# Mutating a nanobody against a Dyadobacter response regulator

The target was the receiver domain-containing response regulator protein from Dyadobacter: MKIPPFEVAIVDDNALVRHATRYMLSNNNINIAFEAENGQDCIEKMQQSSQKPDIIVLDMEMPIMTGFQAAVILKKNWPLTKIIAFSGRDDSESIRDILAAGADFFLSKHSEPAAFISLVRSASGLV

The starting binder was a nanobody (VHH): DVQLVESGGGLVQPGGSLRLSCAASESIASFNAVAWYRQGPGEQRELVAVIIYFGIKFYADSVKGRFTISRDNAKNMVYLLMSNLRPEDTAVYYCNRNSRSPWGQGTQVTVSS

Computed backbone of the complex, before any changes:
């Protein structure tokens, strides 16, 4: 039986960032489950989806519902979906807070593209 | 108070070059994306080029191969190098980080023979 390809959801309020993230994942043959503009939008799409994404790439600072609030809800309701917190804020306090909220991994937006793709692929193997 | 100030526009002949500058009042390292847009008379503002995290760059099809976006974090500047300019590149050029207000005054580029 073939293992189905893993799917990633992109959650970020910046349309330019979502476009770039989608481009990187697609160019590396990684399927996109959905895109969401904020934490509430993400929760609604998770509730409506019959097949949940394996990974959510989650921005930390969003309007309506923050990445911290979203991570708590996502981990409680869909614990099998891995959360990669993806943020331009990479100070130790920010990292500590999001991991405490339930994110499984943290990646700085100041890191390298190869690190992003490697982490996504590694996280998919843990599902 | 975050402000982005555009400069470097002017009148240029077809085939010419200009470099536009976007000066930020705070560190651009806090911006996940910075983009250049342009707006011709009576037209909607359109995306021209964007520089994103990891140094990823995207360009509108109409400017690929002619325009180059770059950033200098030490100077808090984002640049748009425009080469081989055409009359259809005539517009007011804006930089913005979120495709949202507030927009700057822009810088006029006019390409005419």
């Amino acid at each position: 039986m073939k293992i189905p390809p893993f799917e990633v959801a992109i959650v970020d309020d910046n349309a330019l960032v979502r476009h770039a993230t989608r481009y990187m994942l697609s160019n590396n043959n990684i399927n996109i489950a959905f895109e969401a503009e904020n934490g509430q939008d993400c929760i609604e799409k998770m509730q409506q989806s019959s097949q949940k994404p394996d990974i959510i790439v989650l921005d930390m600072e969003m309007p309506i519902m923050t990445g911290f609030q979203a991570a708590v809800i996502l981990k409680k309701n869909w614990p099998l979906t891995k959360i990669i917190a993806f943020s331009g804020r990479d100070d130790s306090e920010s990292i500590r807070d999001i991991l405490a909220a339930g994110a499984d991994f943290f990646l700085s937006k100041h890191s390298e593209p190869a690190a992003f793709i490697s982490l996504v692929r590694s996280a998919s193997g843990l599902v | 108070d975050v402000q982005l100030v555009e400069s470097g526009g002017g009148l240029v002949q077809p085939g010419g070059s200009l470099r536009l500058s976007c000066a930020a009042s705070e560190s651009i390292a806090s911006f996940n994306a910075v983009a250049w847009y342009r707006q011709g008379p009576g037209e909607q503002r359109e995306l021209v080029a964007v520089i994103i995290y990891f140094g990823i760059k995207f360009y509108a099809d109409s400017v690929k191969g002619r325009f180059t976006i770059s950033r200098d974090n030490a100077k808090n500047m984002v640049y748009l190098l425009m080469s081989n300019l055409r009359p259809e590149d005539t517009a007011v050029y804006y930089c913005n980080r979120n495709s949202r207000s507030p927009w700057g005054q822009g810088t006029q580029v006019t390409v005419s023979s």

The site had a helical face, including target L16, V17, H19, A20, Y23, M24 and N27, with P113 and F116 on another helix. Nearby lay F86, the acidic D12 and D59, and loops carrying N14 and K109 through E112. Residues are numbered sequentially along each chain, without an antibody numbering scheme.

All structures and binding effects here were computed, and none was measured in a laboratory. Each design was compared with the parent, the best sequence up to that point, and its mutations were kept only if it came out ahead.

## CDR2 and the helical face

The first design made the CDR2 mutation F54L. The starting nanobody had no reliable placement on the target, so F54 had no contacts to assign. Predicted binding was reduced. The leucine version could not be placed reliably either, leaving no structural explanation.

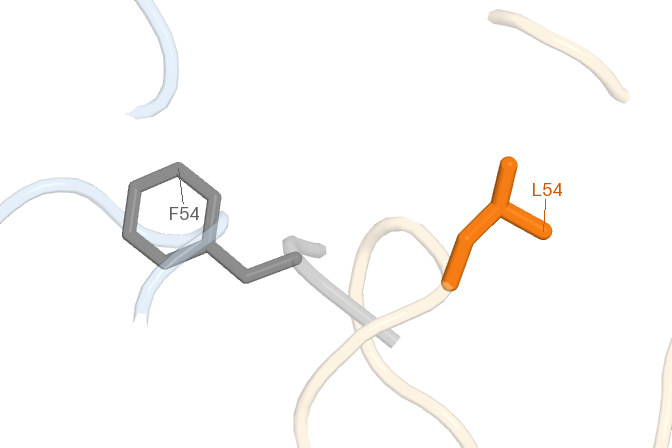
F54L, with the old binder laid onto the new pose, the old side chain gray and the new one orange; target residues, blue in these close-ups, are too distant to appear here. Only one of the repeated predictions is pictured each time, with dashes for its possible hydrogen bonds; a bond that most other predictions lack is treated as absent in the text.

Two positions along came I56Y, again at a residue with no dependable contacts. This design was far superior by the score and became the parent. The nanobody now had a defined pose, with Y56 resting against target A20, M24 and P113. A broad aromatic ring probably covered this nonpolar patch, which spans two helices, better than the shorter isoleucine could.

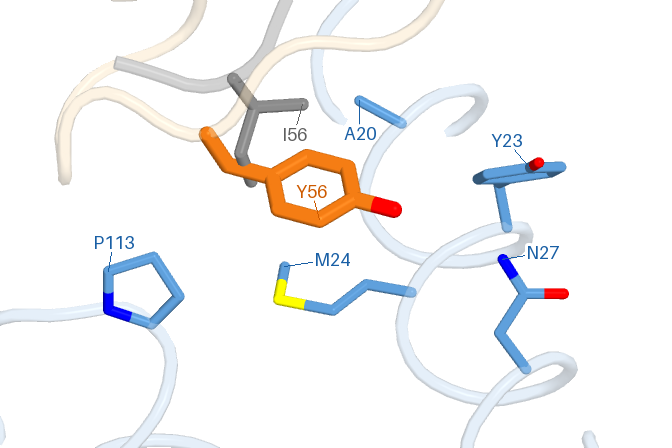
I56Y with target A20, Y23, M24, N27 and P113.

## Around target N14 and L16, and back to M24

R97G removed a CDR3 side chain from a residue whose backbone hydrogen-bonded to target N14. The mutation was computed to be strongly unfavorable. G97 only grazed N14, and binder S99 lost its contact with target L16. Glycine can make the same backbone bond in principle, so its flexibility may have let the loop slip out of shape.

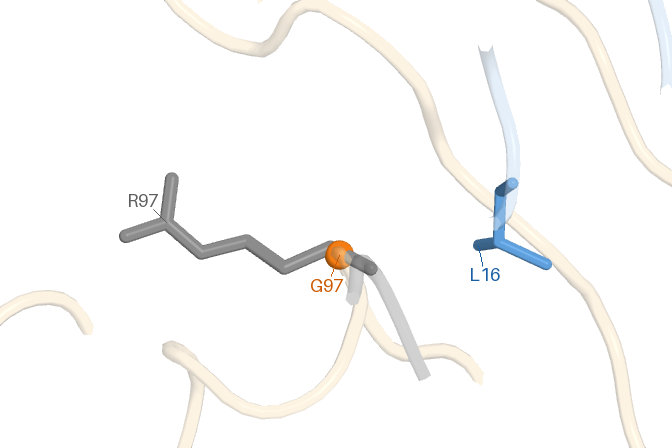
R97G with target L16.

In CDR1, A33D replaced an alanine that sat against target L16. Predicted binding was sharply reduced, and the model no longer settled on a pose. Pressing a carboxylate against leucine would cost it water without supplying a polar partner, a likely source of the penalty.

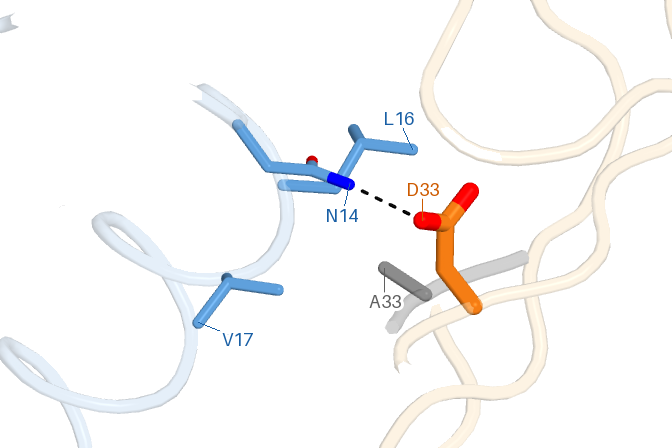
A33D with target N14, L16 and V17.

R97E/S99W changed both the CDR3 residue bonded to target N14 and the serine touching target L16. The pair was far inferior by the score, with no trustworthy pose. Charge reversal near the target's acidic residues or the bulk of tryptophan could have been responsible, but the two effects could not be separated.

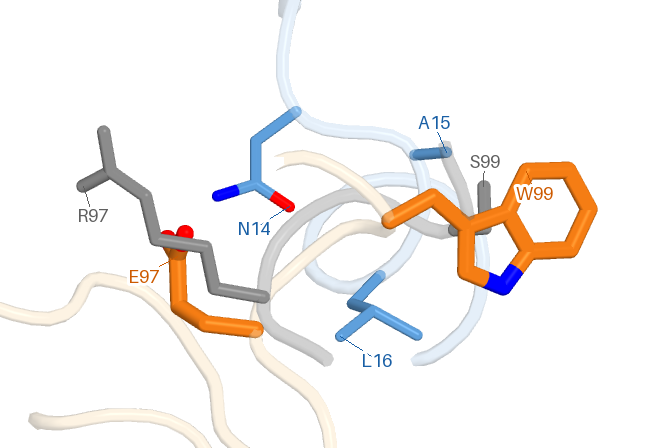
R97E/S99W with target N14, A15 and L16.

The next design, Y56L/S99T, altered the tyrosine on target A20, M24 and P113 along with the serine on target L16. It was computed to be very unfavorable, and its placement became uncertain. Leucine gave up the ring and threonine added a methyl group, and either might have disturbed the fit.

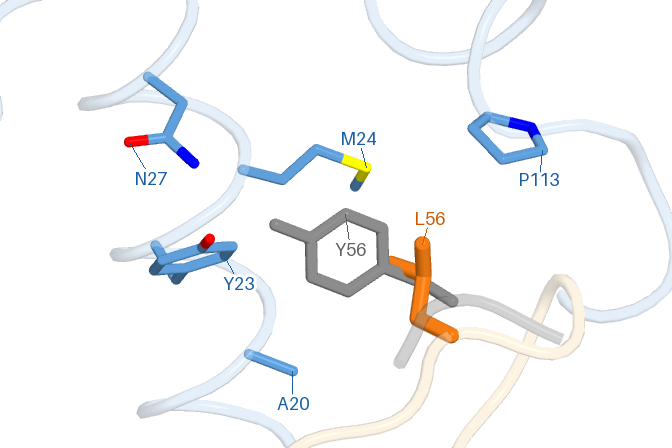
Y56L/S99T around position 56, with target A20, Y23, M24, N27 and P113.

A33P/N96S involved two neighbors of target L16: binder A33 packed against it, while N96 only brushed it. Predicted binding was greatly reduced, and no clear pose emerged. Proline restricts the backbone and removes its amide hydrogen, which could have distorted CDR1, though N96S may also have contributed.

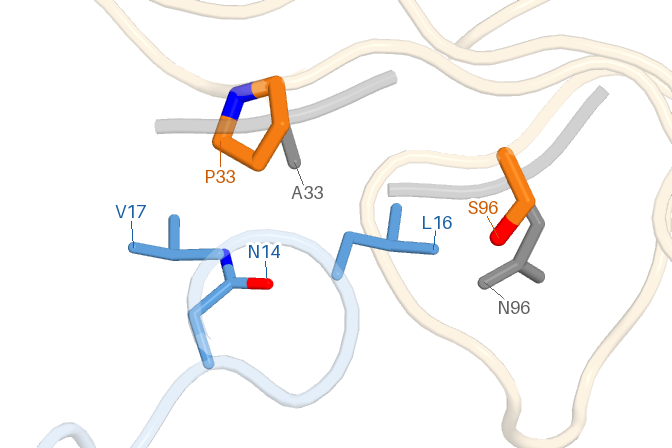
A33P/N96S with target N14, L16 and V17.

Y56R put arginine in place of the ring covering target A20, M24 and P113. By the score it was far inferior, and the binder could not be positioned with confidence. Arginine has ample reach, but a flexible, charged side chain seemed a poor match for this nonpolar patch.

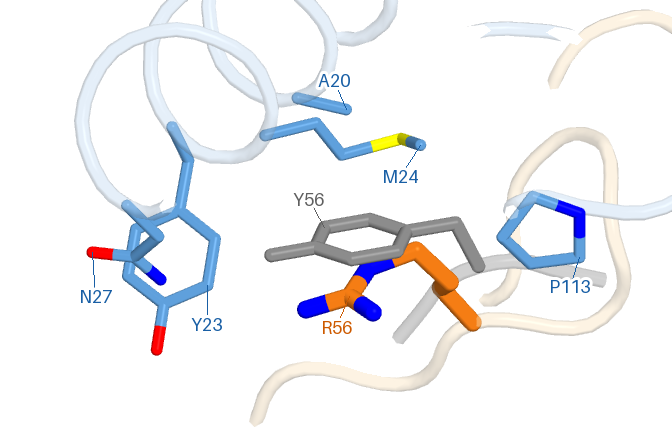
Y56R with target A20, Y23, M24, N27 and P113.

## The K109 loop and the neighboring helix

N32D/F54I paired mutations in CDR1 and CDR2. Binder N32 had hydrogen-bonded to target K109. F54 had lain against target M24, F86, S111, E112, P113 and F116, with a backbone-to-backbone hydrogen bond to K109. Predicted binding was improved, and both mutations passed into the new parent.

D32 formed a salt bridge with target K109, although it also sat near the like charges of target D12, D13 and D59. I54 kept M24, S111, E112 and F116 but lacked the backbone bond. The salt bridge may have outweighed these costs, but neither mutation was tested alone.

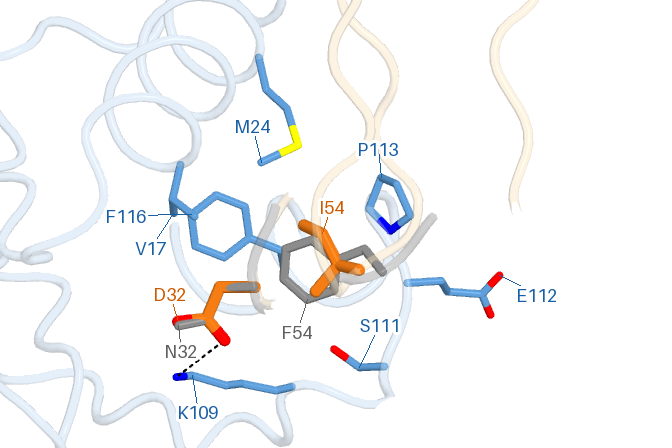
N32D/F54I with target V17, M24, K109, S111, E112, P113 and F116.

Y56L was then made by itself. In this parent, Y56 touched target A20, M24 and P113 and also hydrogen-bonded to target N27. The change was computed to be highly unfavorable, leaving no dependable pose. Leucine has neither the flat ring nor the hydroxyl, so hydrophobicity alone appeared insufficient here.

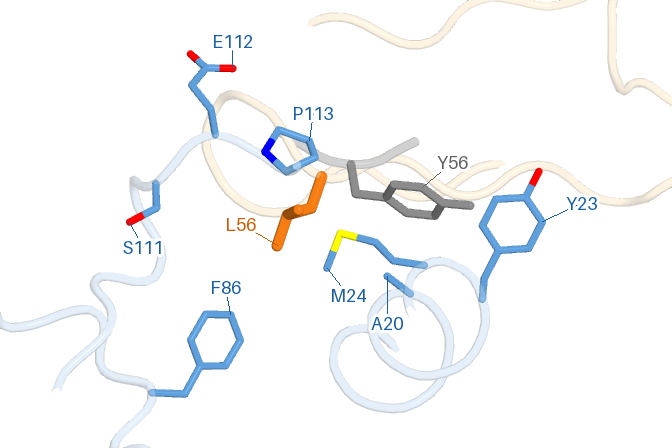
Y56L with target A20, Y23, M24, F86, S111, E112 and P113.

A33V/Y53D enlarged the alanine on target L16 and replaced a CDR2 tyrosine that leaned on target V17, F86 and K109. Predicted binding was heavily reduced, and the pose was unresolved. Valine might have crowded L16, or a second aspartate might have brought too much negative charge near target D12 and D59.

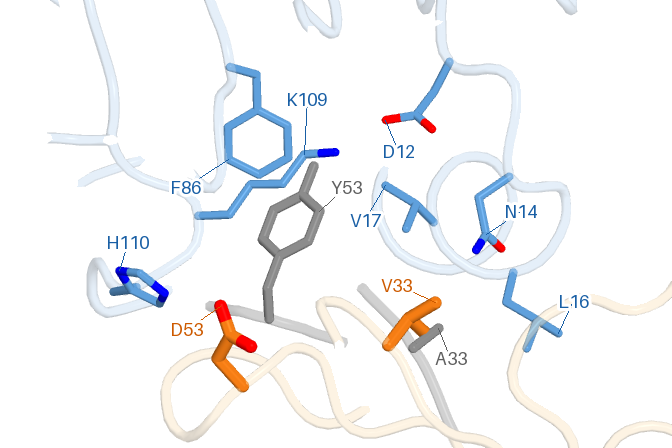
A33V/Y53D with target D12, N14, L16, V17, F86, K109 and H110.

F58Y added a hydroxyl to a CDR2 ring lying against target H19 and Y23. The design was superior by the score and took over as parent. Y58 kept both contacts and also reached target A20. Tyrosine plausibly suited this partly polar stretch of helix by preserving aromatic packing while offering a polar tip, although it made no hydrogen bond in this model.

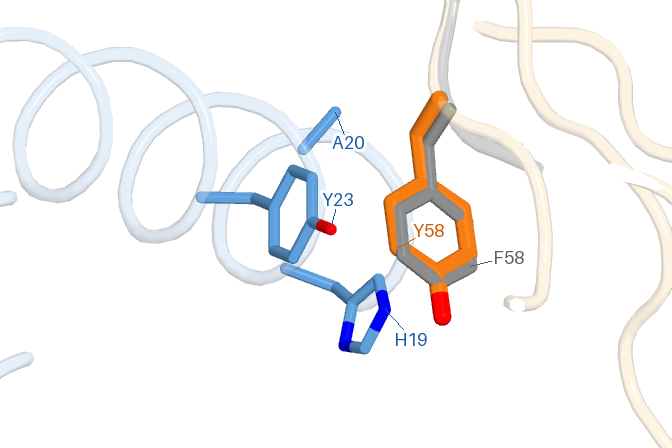
F58Y with target H19, A20 and Y23.

## From target M24 across to H110

With Y56K, lysine replaced the tyrosine on target A20, M24 and P113. Predicted binding was much reduced, and no convincing pose remained. As with arginine, a flexible chain ending in a charge probably could not substitute for a ring on this surface.

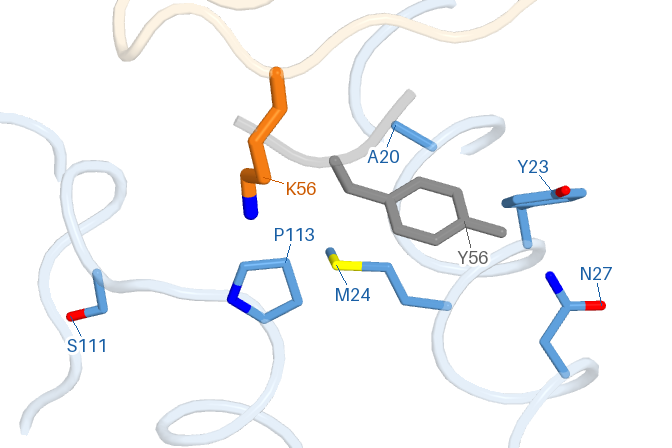
Y56K with target A20, Y23, M24, N27, S111 and P113.

D32Y/Y53K changed the aspartate that paired with target K109 amid the target's own acids, together with the tyrosine on target V17, F86 and K109. The combination was computed to be strongly unfavorable and gave no reliable pose. Tyrosine at 32 could not keep the salt bridge, but the lysine's share of the penalty was unknown.

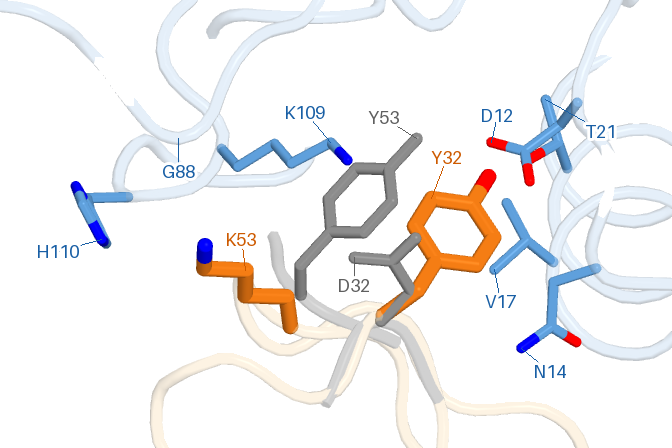
D32Y/Y53K laid onto the earlier design's pose, with target D12, N14, V17, T21, G88, K109 and H110.

I54V/Y56N shrank two CDR2 residues. I54 had touched target M24, S111, E112 and F116, and Y56 had touched target A20, M24 and P113. The result was far inferior by the score, with its placement in doubt. Together the smaller side chains probably left too much of the patch around M24 uncovered.

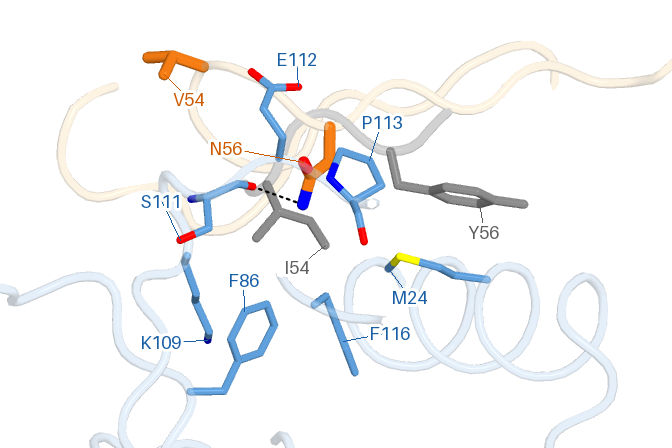
I54V/Y56N with target M24, F86, K109, S111, E112, P113 and F116.

D32G/I52M removed the side chain paired with target K109 and changed a CDR2 isoleucine resting on target V17 and A20. Predicted binding was severely reduced, and the model found no firm pose. Loss of the salt bridge, a looser CDR1 or a poor fit for the longer methionine could each have played a part.

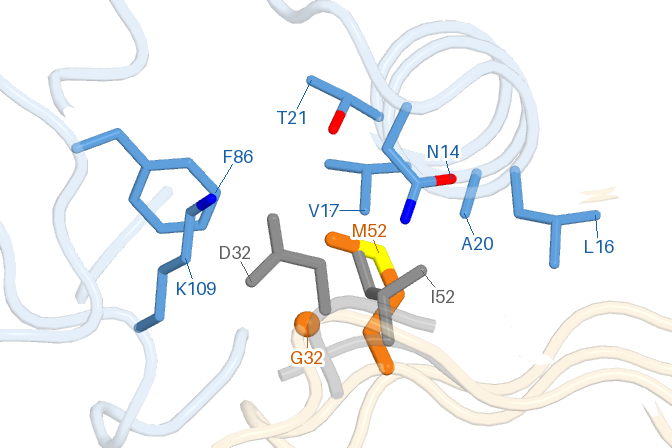
D32G/I52M with target N14, L16, V17, A20, T21, F86 and K109.

Y53R exchanged the tyrosine against target V17, F86 and K109 for arginine. It was computed to be favorable and was carried forward. R53 gave up V17 and F86, but packed along target K109 and hydrogen-bonded to target H110. Binder D32 gained packing against K109, and I54 picked up F86. The new bond and these adjustments apparently outweighed having two positive charges close together, perhaps helped by the acidic residues nearby.

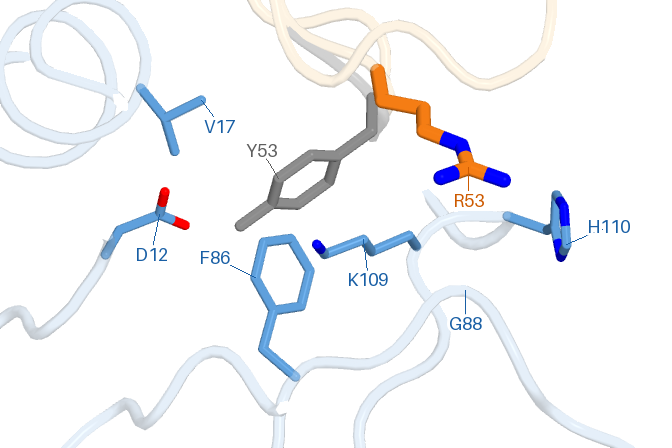
Y53R with target D12, V17, F86, G88, K109 and H110.

Y56L was tried in this new parent, where Y56 packed against target A20 and M24 and hydrogen-bonded to target N27. It was far inferior by the score. This time a pose survived, with L56 against target M24, P113 and F116 but without the A20 contact or the N27 bond. Binder I54 gained target L107 and lost M24, while binder D32 and Y37 lost their packing on target K109 and L16, respectively. Leucine seemed to find nonpolar partners at the price of unsettling the wider interface.

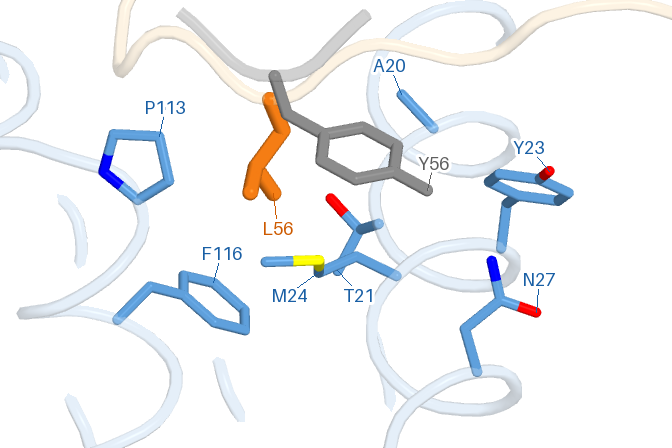
Y56L with target A20, T21, Y23, M24, N27, P113 and F116.

## What the predictions favor on this target

The best design overall carried N32D/Y53R/F54I/I56Y/F58Y: DVQLVESGGGLVQPGGSLRLSCAASESIASFDAVAWYRQGPGEQRELVAVIIRIGYKYYADSVKGRFTISRDNAKNMVYLLMSNLRPEDTAVYYCNRNSRSPWGQGTQVTVSS

It was far superior to the starting nanobody by the score, and its interface was predicted with confidence.

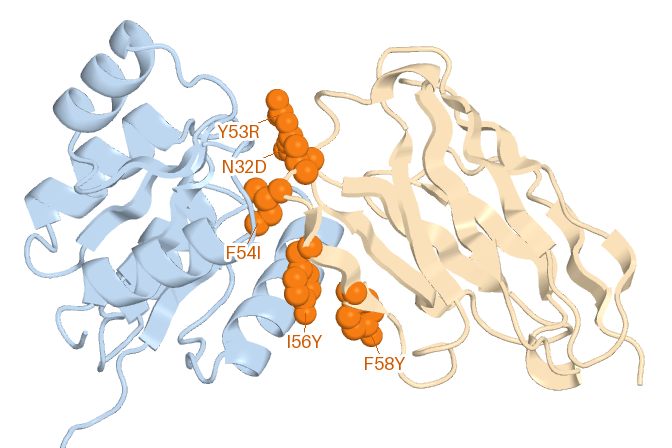
The whole final complex, with the target pale blue, the binder pale orange and the side chains that differ from the start as orange spheres.

The predictions favored an interface led by CDR2, with the clearest preference being tyrosine at binder position 56. It covered target A20 and M24 and, in some models, hydrogen-bonded to N27. Isoleucine, leucine, arginine and lysine were all computed to be much less favorable. Beside it, binder I54 supplied a hydrophobic side chain to the patch around target M24, F86, P113 and F116, and I52 covered V17 and A20. Position 58 favored tyrosine over phenylalanine against target H19, A20 and Y23, and it hydrogen-bonded to H19 in the final model.

At the target's K109 loop, the favored arrangement was aspartate at binder position 32 for a salt bridge and arginine at 53 for a hydrogen bond to H110. Only the arginine was shown to help on its own.

Target L16 was surrounded by binder A33, A35, Y37, V50 and S99, with R97 holding target N14 through its backbone. Here the predictions favored keeping small, uncharged residues at 33 and 99 and arginine at 97, though the evidence at 99 came only from paired mutations. Above all, they argued against aspartate facing target L16, glycine at binder position 97 and giving up the tyrosine at 56.